# Designing an antibody Fv against ComGF

The binder covers a patch of strands and loops, bearing charged, polar and hydrophobic side chains, on ComGF, a competence type IV pilus minor pilin from Staphylococcus simulans.

Target sequence: PLFKSVKTVNKHMDDASLCHYEFFAQDISREIKHIPIDKINVSNRRITLQEDSKQTAYIFSNRKIYKNINSRGNITLIQDISDFKVTKIDDKYLKVEMTLIENEEKYYKVLYL

Starting Fv: VH: EVQLVESGGGLVQPGGSLRLSCAASGFTYPIQVMHWVRQAPGKGLEWVGWIDAVINKTDYADSVKGRFTISADTSKNTAYLQMNSLRAEDTAVYYCAREYGNNVYWGQGTLVTVSS VL: DIQMTQSPSSLSASVGDRVTITCRASQDIYERLAWYQQKPGKAPKLLIYSADTLQSGVPSRFSGSGSGTDFTLTISSLQPEDFATYYCQQDYEPPRTFGQGTKVEIK

In silico complex, binder last:
């Protein structure tokens, strides 16, 4: 099953920053929903989804997460990310931990996929 | 068991060329990110460059840019380091290192000696 | 390029000592730092990634801390097998530079 949770800090993020986070969360949730866990490869900087003729990668680099499909073009999905950790849990689902920066404040987000 | 094996090291004269290979086995998916790291005798580790086969991108340290080229043949699960215009300061043990899961796996290293 | 400066360059310690090695980045690299151990004639071994996360199979006497520009590797009770050279490496951006290394020797 697909899980999504957001942990709030005492101070709320700007609506625009939260919207960018929600767009990222929706995009990866949609792409991953039909992928068997053994076709999902993770590392400390990326999530790669392997379908028959399509490879989708979410890559953390230069404080951004961008999306790449079949080694063609990079689309920035979200910026101002200071950390990105991905753990595969029990070979069943992913835990994605992110630290976002807004106005020099850090916001911790957790996404279960 | 996962394994990385470097090969192709040896003695070469300054100005010469050499190609190193890094063969990967035992991994559950083809090479995605492969690094080359070198270590001169008695010295520390120096990152040489990398290839990201997923996005077709390479990057190099300034000390080797323009002289070294990294490539990968994912069908053979092998990465390569082409070294041209070699200099004495390129003398080192060269390691390949692969990001896989949350770990980085290293080969045993291969010695390159650049000397007249 | 991001320069990584380790301190000290070498140290002598006895079994059971608490050892602290520091690493300073020339710019903010957030939590994007790894620590490696290398024994003579061997390839490096990853100990800690993301500044403070212990790699699977690494003894709990190793710990990492820090963020931004200042990072620390601590060995709480030095063991005979811990005499080695330790390197920090930033993975914030290429080139993924290493510190110059810290050699830990038996006293």
């Amino acid at each position: 099953p697909l899980f999504k949770s957001v942990k709030t800090v005492n101070k709320h993020m700007d609506d625009a920053s939260l919207c960018h986070y929600e767009f990222f969360a929706q995009d990866i949730s949609r792409e991953i929903k039909h992928i068997p866990i053994d076709k999902i490869n993770v590392s400390n900087r990326r999530i790669t989804l392997q379908e028959d003729s399509k490879q989708t990668a979410y890559i953390f680099s230069n404080r951004k997460i961008y999306k790449n499909i079949n080694s063609r073009g990079n689309i920035t999905l979200i910026q101002d990310i200071s950390d990105f950790k991905v753990t595969k849990i029990d070979d069943k689902y992913l835990k994605v931990e992110m630290t976002l920066i807004e106005n020099e404040e850090k916001y911790y987000k957790v996404l279960y996929l | 068991e996962v394994q990385l094996v470097e090969s192709g090291g040896g003695l070469v004269q300054p100005g010469g060329s050499l190609r190193l290979s890094c063969a990967a086995s035992g991994f559950t998916y083809p090479i995605q990110v492969m690094h080359w790291v070198r270590q001169a005798p008695g010295k520390g580790l120096e990152w040489v460059g990398w290839i990201d086969a997923v996005i077709n991108k390479t990057d190099y340290a300034d000390s080797v840019k323009g002289r070294f080229t990294i490539s990968a043949d994912t069908s053979k699960n092998t990465a390569y380091l082409q070294m041209n215009s070699l200099r004495a300061e390129d003398t080192a043990v060269y390691y390949c290192a692969r990001e896989y899961g949350n770990n980085v796996y290293w080969g045993q290293g291969t010695l390159v000696t650049v000397s007249s | 390029d991001i320069q990584m400066t380790q301190s000290p360059s070498s140290l002598s310690a006895s079994v059971g000592d608490r050892v602290t090695i520091t690493c300073r980045a020339s710019q903010d690299i957030y939590e994007r730092l790894a620590w490696y151990q290398q024994k003579p004639g061997k390839a490096p071994k990853l100990l800690i990634y993301s500044a403070d996360t212990l790699q699977s199979g690494v003894p709990s006497r190793f710990s990492g801390s820090g963020s931004g520009t200042d990072f620390t590797l601590t060995i709480s009770s030095l063991q005979p097998e811990d005499f080695a050279t330790y390197y920090c490496q930033q993975d914030y951006e290429p080139p993924r530079t290493f510190g110059q290394g810290t050699k830990v020797e038996i006293k």

HC and LC mark the binder's heavy and light chains, each numbered sequentially. All structures and binding changes are computed, and none is confirmed by measurement.

## Design 1

We need a binder at least as good as the starting one. Does HC Y29G with LC Y92W/E93L clear that bar?

Result: No, it is predicted to fall short. In CDR-H1, glycine gives up packing on target Asn41. In CDR-L3, tryptophan adds target Ile81 and Ser82 to its Arg63 contact, while leucine only grazes Asn62. LC Tyr30 loses target Arg63, so the losses may outweigh the new packing.

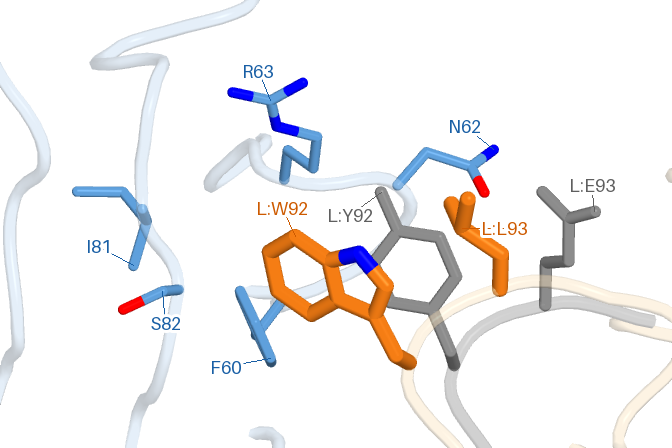
LC Y92W/E93L near target Arg63, Ile81 and Ser82, with old side chains gray, new ones orange and target residues blue. Each close-up shows one of several predicted models, with close polar atoms joined by dashes; a bond that most other predictions lack is treated as absent in the text.

## Design 2

Is there any binding penalty from HC V54S/I55L with LC R96L?

Result: None; a large gain is predicted, making this the running best. The pose shifts. In CDR-H2, Ser54 trades a backbone hydrogen bond to target Ser71 for bonds to Arg46 and Asn68, and Leu55 packs on target Ile59, Tyr66 and Asn74. In CDR-L3, leucine removes a positive charge beside target Arg45. Better packing and less repulsion could both contribute.

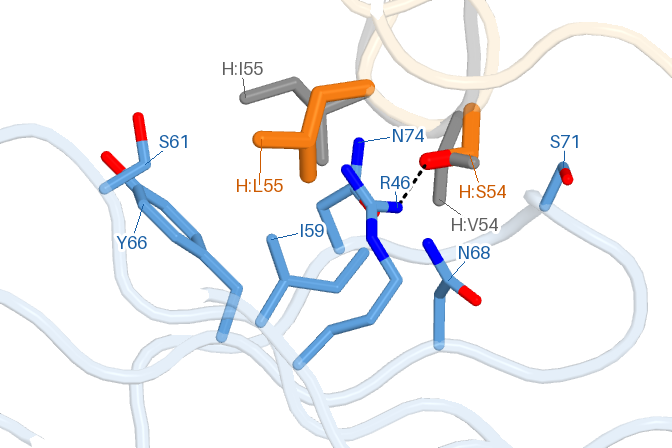
HC V54S/I55L near target Arg46, Ile59, Tyr66 and Asn68, with the old binder laid onto the new pose.

## Design 3

Does HC Y29R with LC R32W/D91L hurt binding?

Result: Yes, severely, by prediction, and no reliable pose emerges. The replacements remove LC Arg32's salt bridge to target Asp83 and LC Asp91's to target Arg45, but individual blame cannot be assigned.

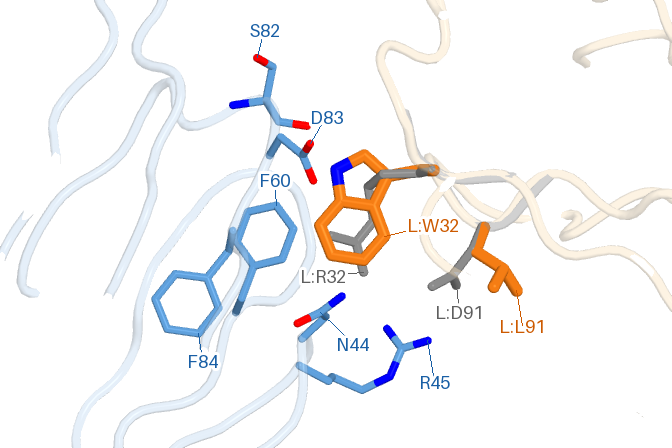
LC R32W/D91L laid onto the earlier pose near target Arg45 and Asp83.

## Design 4

If LC R32W alone were built, would it beat the running best?

Result: Probably not; it is expected to bind less well. This CDR-L1 arginine pairs with target Asp83 and hydrogen-bonds to the backbone of Asn44 and Phe84. Tryptophan still packs on target Phe60 and bonds to the Ser82 backbone, which apparently cannot make up for that polar network.

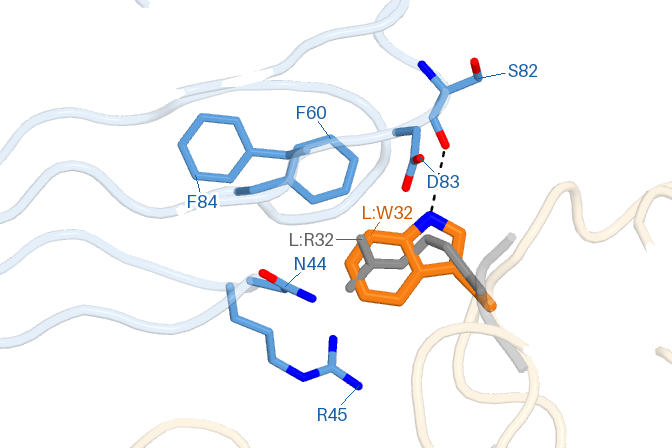
LC R32W among target Asn44, Phe60, Ser82 and Asp83.

## Design 5

Does HC Q32E gain or lose affinity?

Result: Neither; predicted affinity is conserved, and the running best stays. Glutamate in CDR-H1 keeps glutamine's packing on target Arg46 and adds a salt bridge. The cost of taking a charge out of water may cancel the benefit.

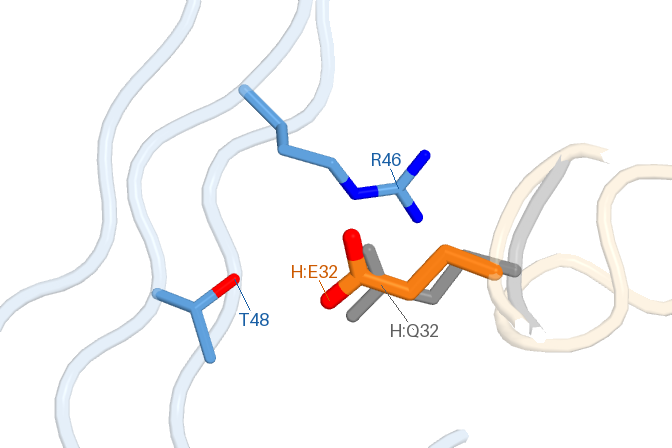
HC Q32E beside target Arg46 and Thr48.

## Design 6

Is LC R32A worth making?

Result: Probably not; predicted binding falls sharply. Alanine merely brushes target Ser82, losing the salt bridge, the backbone hydrogen bonds and the packing on Phe60. Tryptophan retains that packing, which may explain its smaller penalty.

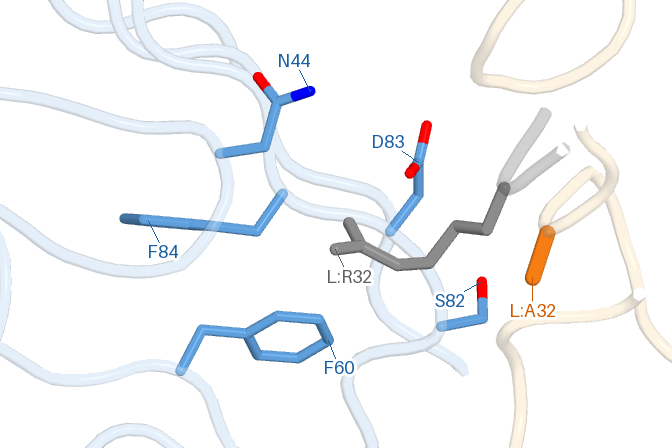
LC R32A near target Phe60, Ser82 and Asp83.

## Design 7

Does HC Y29R with LC R32W at least match the running best?

Result: No, it is predicted to fall far short, with no dependable pose. LC R32W alone costs less, suggesting that HC Y29R adds harm. The tyrosine only skims target Asn41, so its contacts do not explain why.

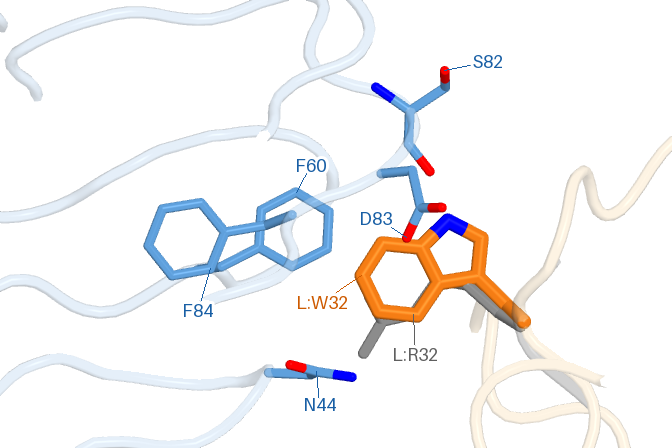
LC R32W laid onto the earlier pose near target Phe60 and Asp83.

## Design 8

Does HC Q32E with LC L96Y carry a binding penalty?

Result: Yes, a penalty is predicted. Glutamate again bridges to target Arg46, while HC Ser54 loses its bond there. Since HC Q32E alone is neutral, suspicion falls on LC Tyr96, which grazes target Arg45 where leucine has no steady contact. The ring may fit poorly.

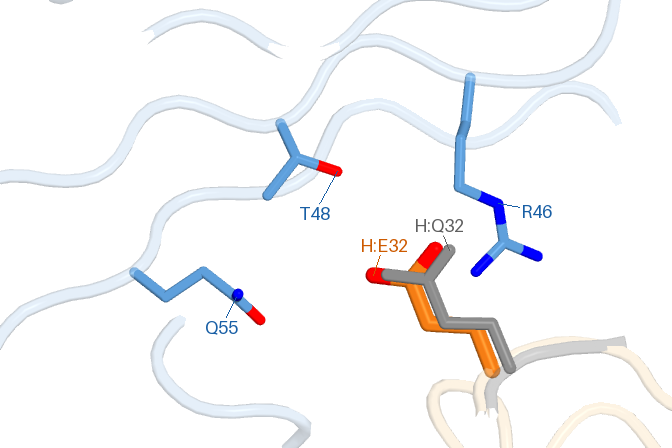
HC Q32E near target Arg46, Thr48 and Gln55.

## Design 9

Does HC Y29R with LC D91L harm binding?

Result: Yes, a large loss is predicted, and the pose is unresolved. Leucine cannot replace CDR-L3 Asp91's salt bridge to target Arg45. Yet every design containing HC Y29R loses its pose, so either replacement could be responsible.

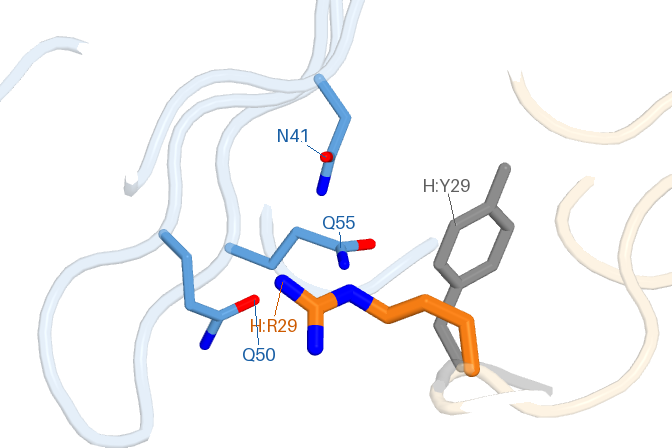
HC Y29R laid onto the earlier pose near target Asn41, Gln50 and Gln55.

## Design 10

Would HC Q32E/N56G, if built, outdo the running best?

Result: Most likely, yes; predicted binding improves, and it becomes the running best. HC Glu32 bridges to target Arg46, while HC Ser54 trades its Arg46 bond for another to Asn68. Neither asparagine nor glycine at HC 56 makes steady target contact. As Q32E alone is neutral, glycine may help indirectly by letting CDR-H2 settle.

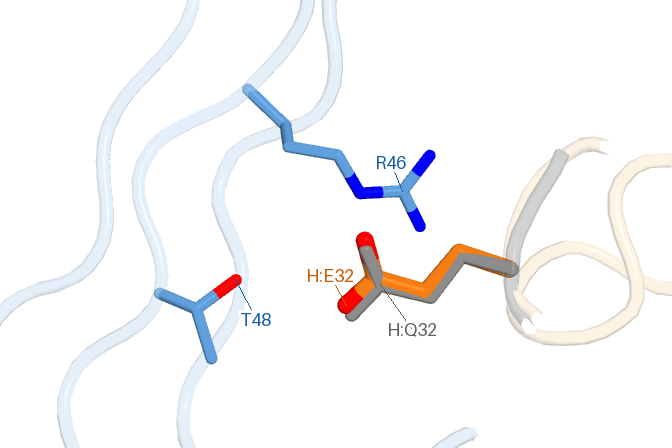
HC Q32E beside target Arg46 and Thr48.

## Design 11

Which way does HC E32K move affinity?

Result: Predicted affinity drops steeply, and no credible pose remains. Lysine removes the salt bridge and would put a positive charge beside target Arg46. Neutral glutamine is tolerated here, so repulsion is the likelier cause.

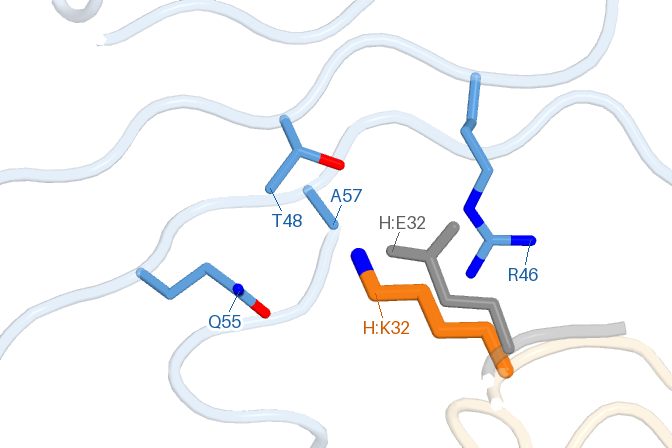
HC E32K laid onto the earlier pose near target Arg46 and Thr48.

## Design 12

Is LC E31G worth trying?

Result: Probably, yes; a gain is predicted, and this is now the running best. The CDR-L1 glutamate sits near target Asp83, and glycine, with no steady contact, presumably relieves the repulsion. HC Tyr29 also packs on target Asn41 again, and HC Ser54 bonds to target Ser71.

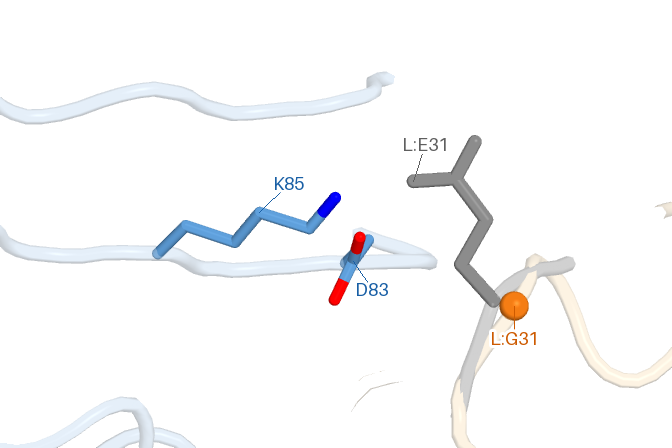
LC E31G near target Asp83 and Lys85.

## Design 13

Does HC N102K with LC Y30S/Y92D meet the standard of the running best?

Result: No, it is predicted to bind more weakly. In CDR-H3, lysine trades contacts with target Asn44 for a bond to the Val86 backbone. LC Ser30 hydrogen-bonds to target Ser82 and Lys106 but gives up packing on Ile101, and LC Asp92 swaps packing on target Arg63 for a salt bridge. The new polar contacts may not repay the loss of the aromatic rings.

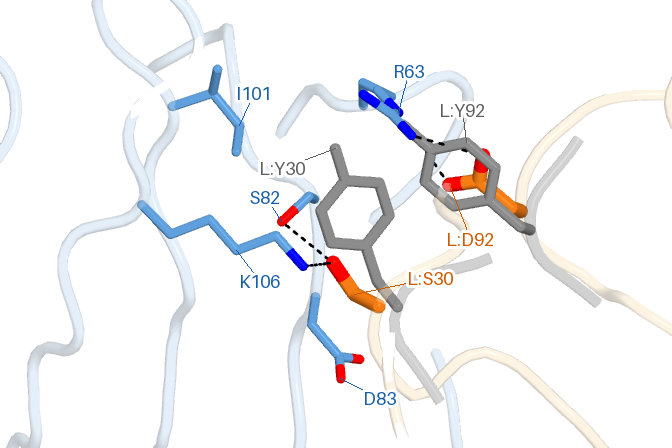
LC Y30S/Y92D near target Arg63, Ser82, Ile101 and Lys106.

## Design 14

Does binding pay a price for HC L55I?

Result: Yes, the prediction is a loss. Isoleucine keeps target Ile59 and Asn74 but loses Tyr66 and the backbone hydrogen bond to Asn74. Neighboring HC Ser54 exchanges bonds to target Asn68 and Ser71 for one to Arg46. Branching closer to the backbone seems to fit less well.

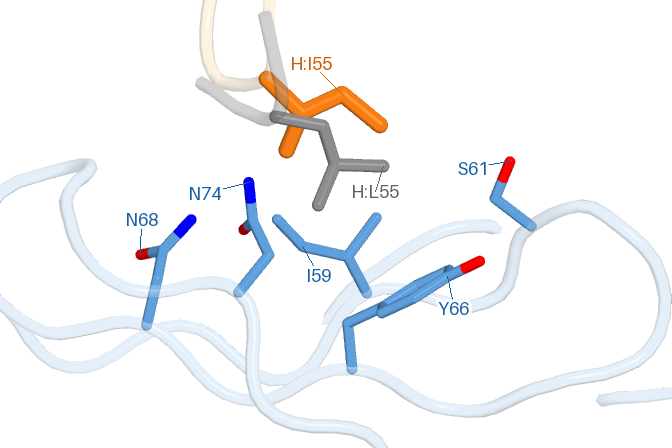
HC L55I among target Ile59, Tyr66 and Asn74.

## Design 15

Does HC S54V with LC R32N weaken binding?

Result: Yes, greatly, in the model. Valine packs on target Ile59 and Asn68 in place of serine's hydrogen bonds. Asparagine bonds only to the target Ser82 backbone, and HC Trp50 and Glu99 lose target Arg45. Losing LC Arg32 probably matters, as in designs 4 and 6, though valine's share is unknown.

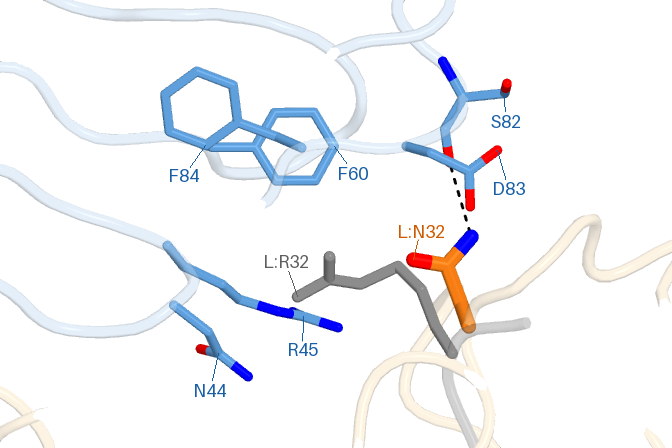
LC R32N near target Phe60, Ser82 and Asp83.

## What ComGF wants from a binder

The best overall is design 12, which carries HC Q32E/V54S/I55L/N56G and LC E31G/R96L and is predicted to bind far better than the starting Fv.

Final sequence: VH: EVQLVESGGGLVQPGGSLRLSCAASGFTYPIEVMHWVRQAPGKGLEWVGWIDASLGKTDYADSVKGRFTISADTSKNTAYLQMNSLRAEDTAVYYCAREYGNNVYWGQGTLVTVSS VL: DIQMTQSPSSLSASVGDRVTITCRASQDIYGRLAWYQQKPGKAPKLLIYSADTLQSGVPSRFSGSGSGTDFTLTISSLQPEDFATYYCQQDYEPPLTFGQGTKVEIK

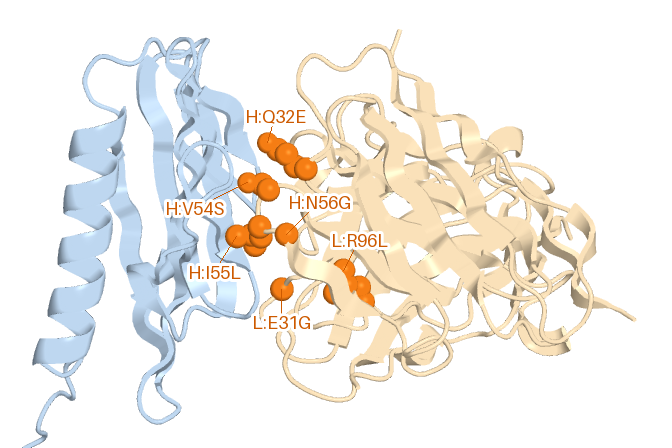
The final complex, with target pale blue, binder pale orange and changed side chains as orange spheres.

The predictions favor arginine at LC 32, reaching target Asp83 and the nearby backbone, and leucine at HC 55, against target Ile59, Tyr66 and Asn74. Acidic side chains meet the target's arginines: HC Glu32 and Asp52 at Arg46, and HC Glu99 and LC Asp91 at Arg45, although glutamine at HC 32 does about as well where compared. Glycine is favored at LC 31 and probably at HC 56. Support for a small hydrogen-bonding serine at HC 54, leucine at LC 96, and tyrosines at LC 30 and 92 comes only from combined replacements.

The predictions argue against lysine at HC 32, glutamate at LC 31, isoleucine at HC 55 and giving up LC Arg32. Less directly, they disfavor arginine at HC 29 and tyrosine at LC 96.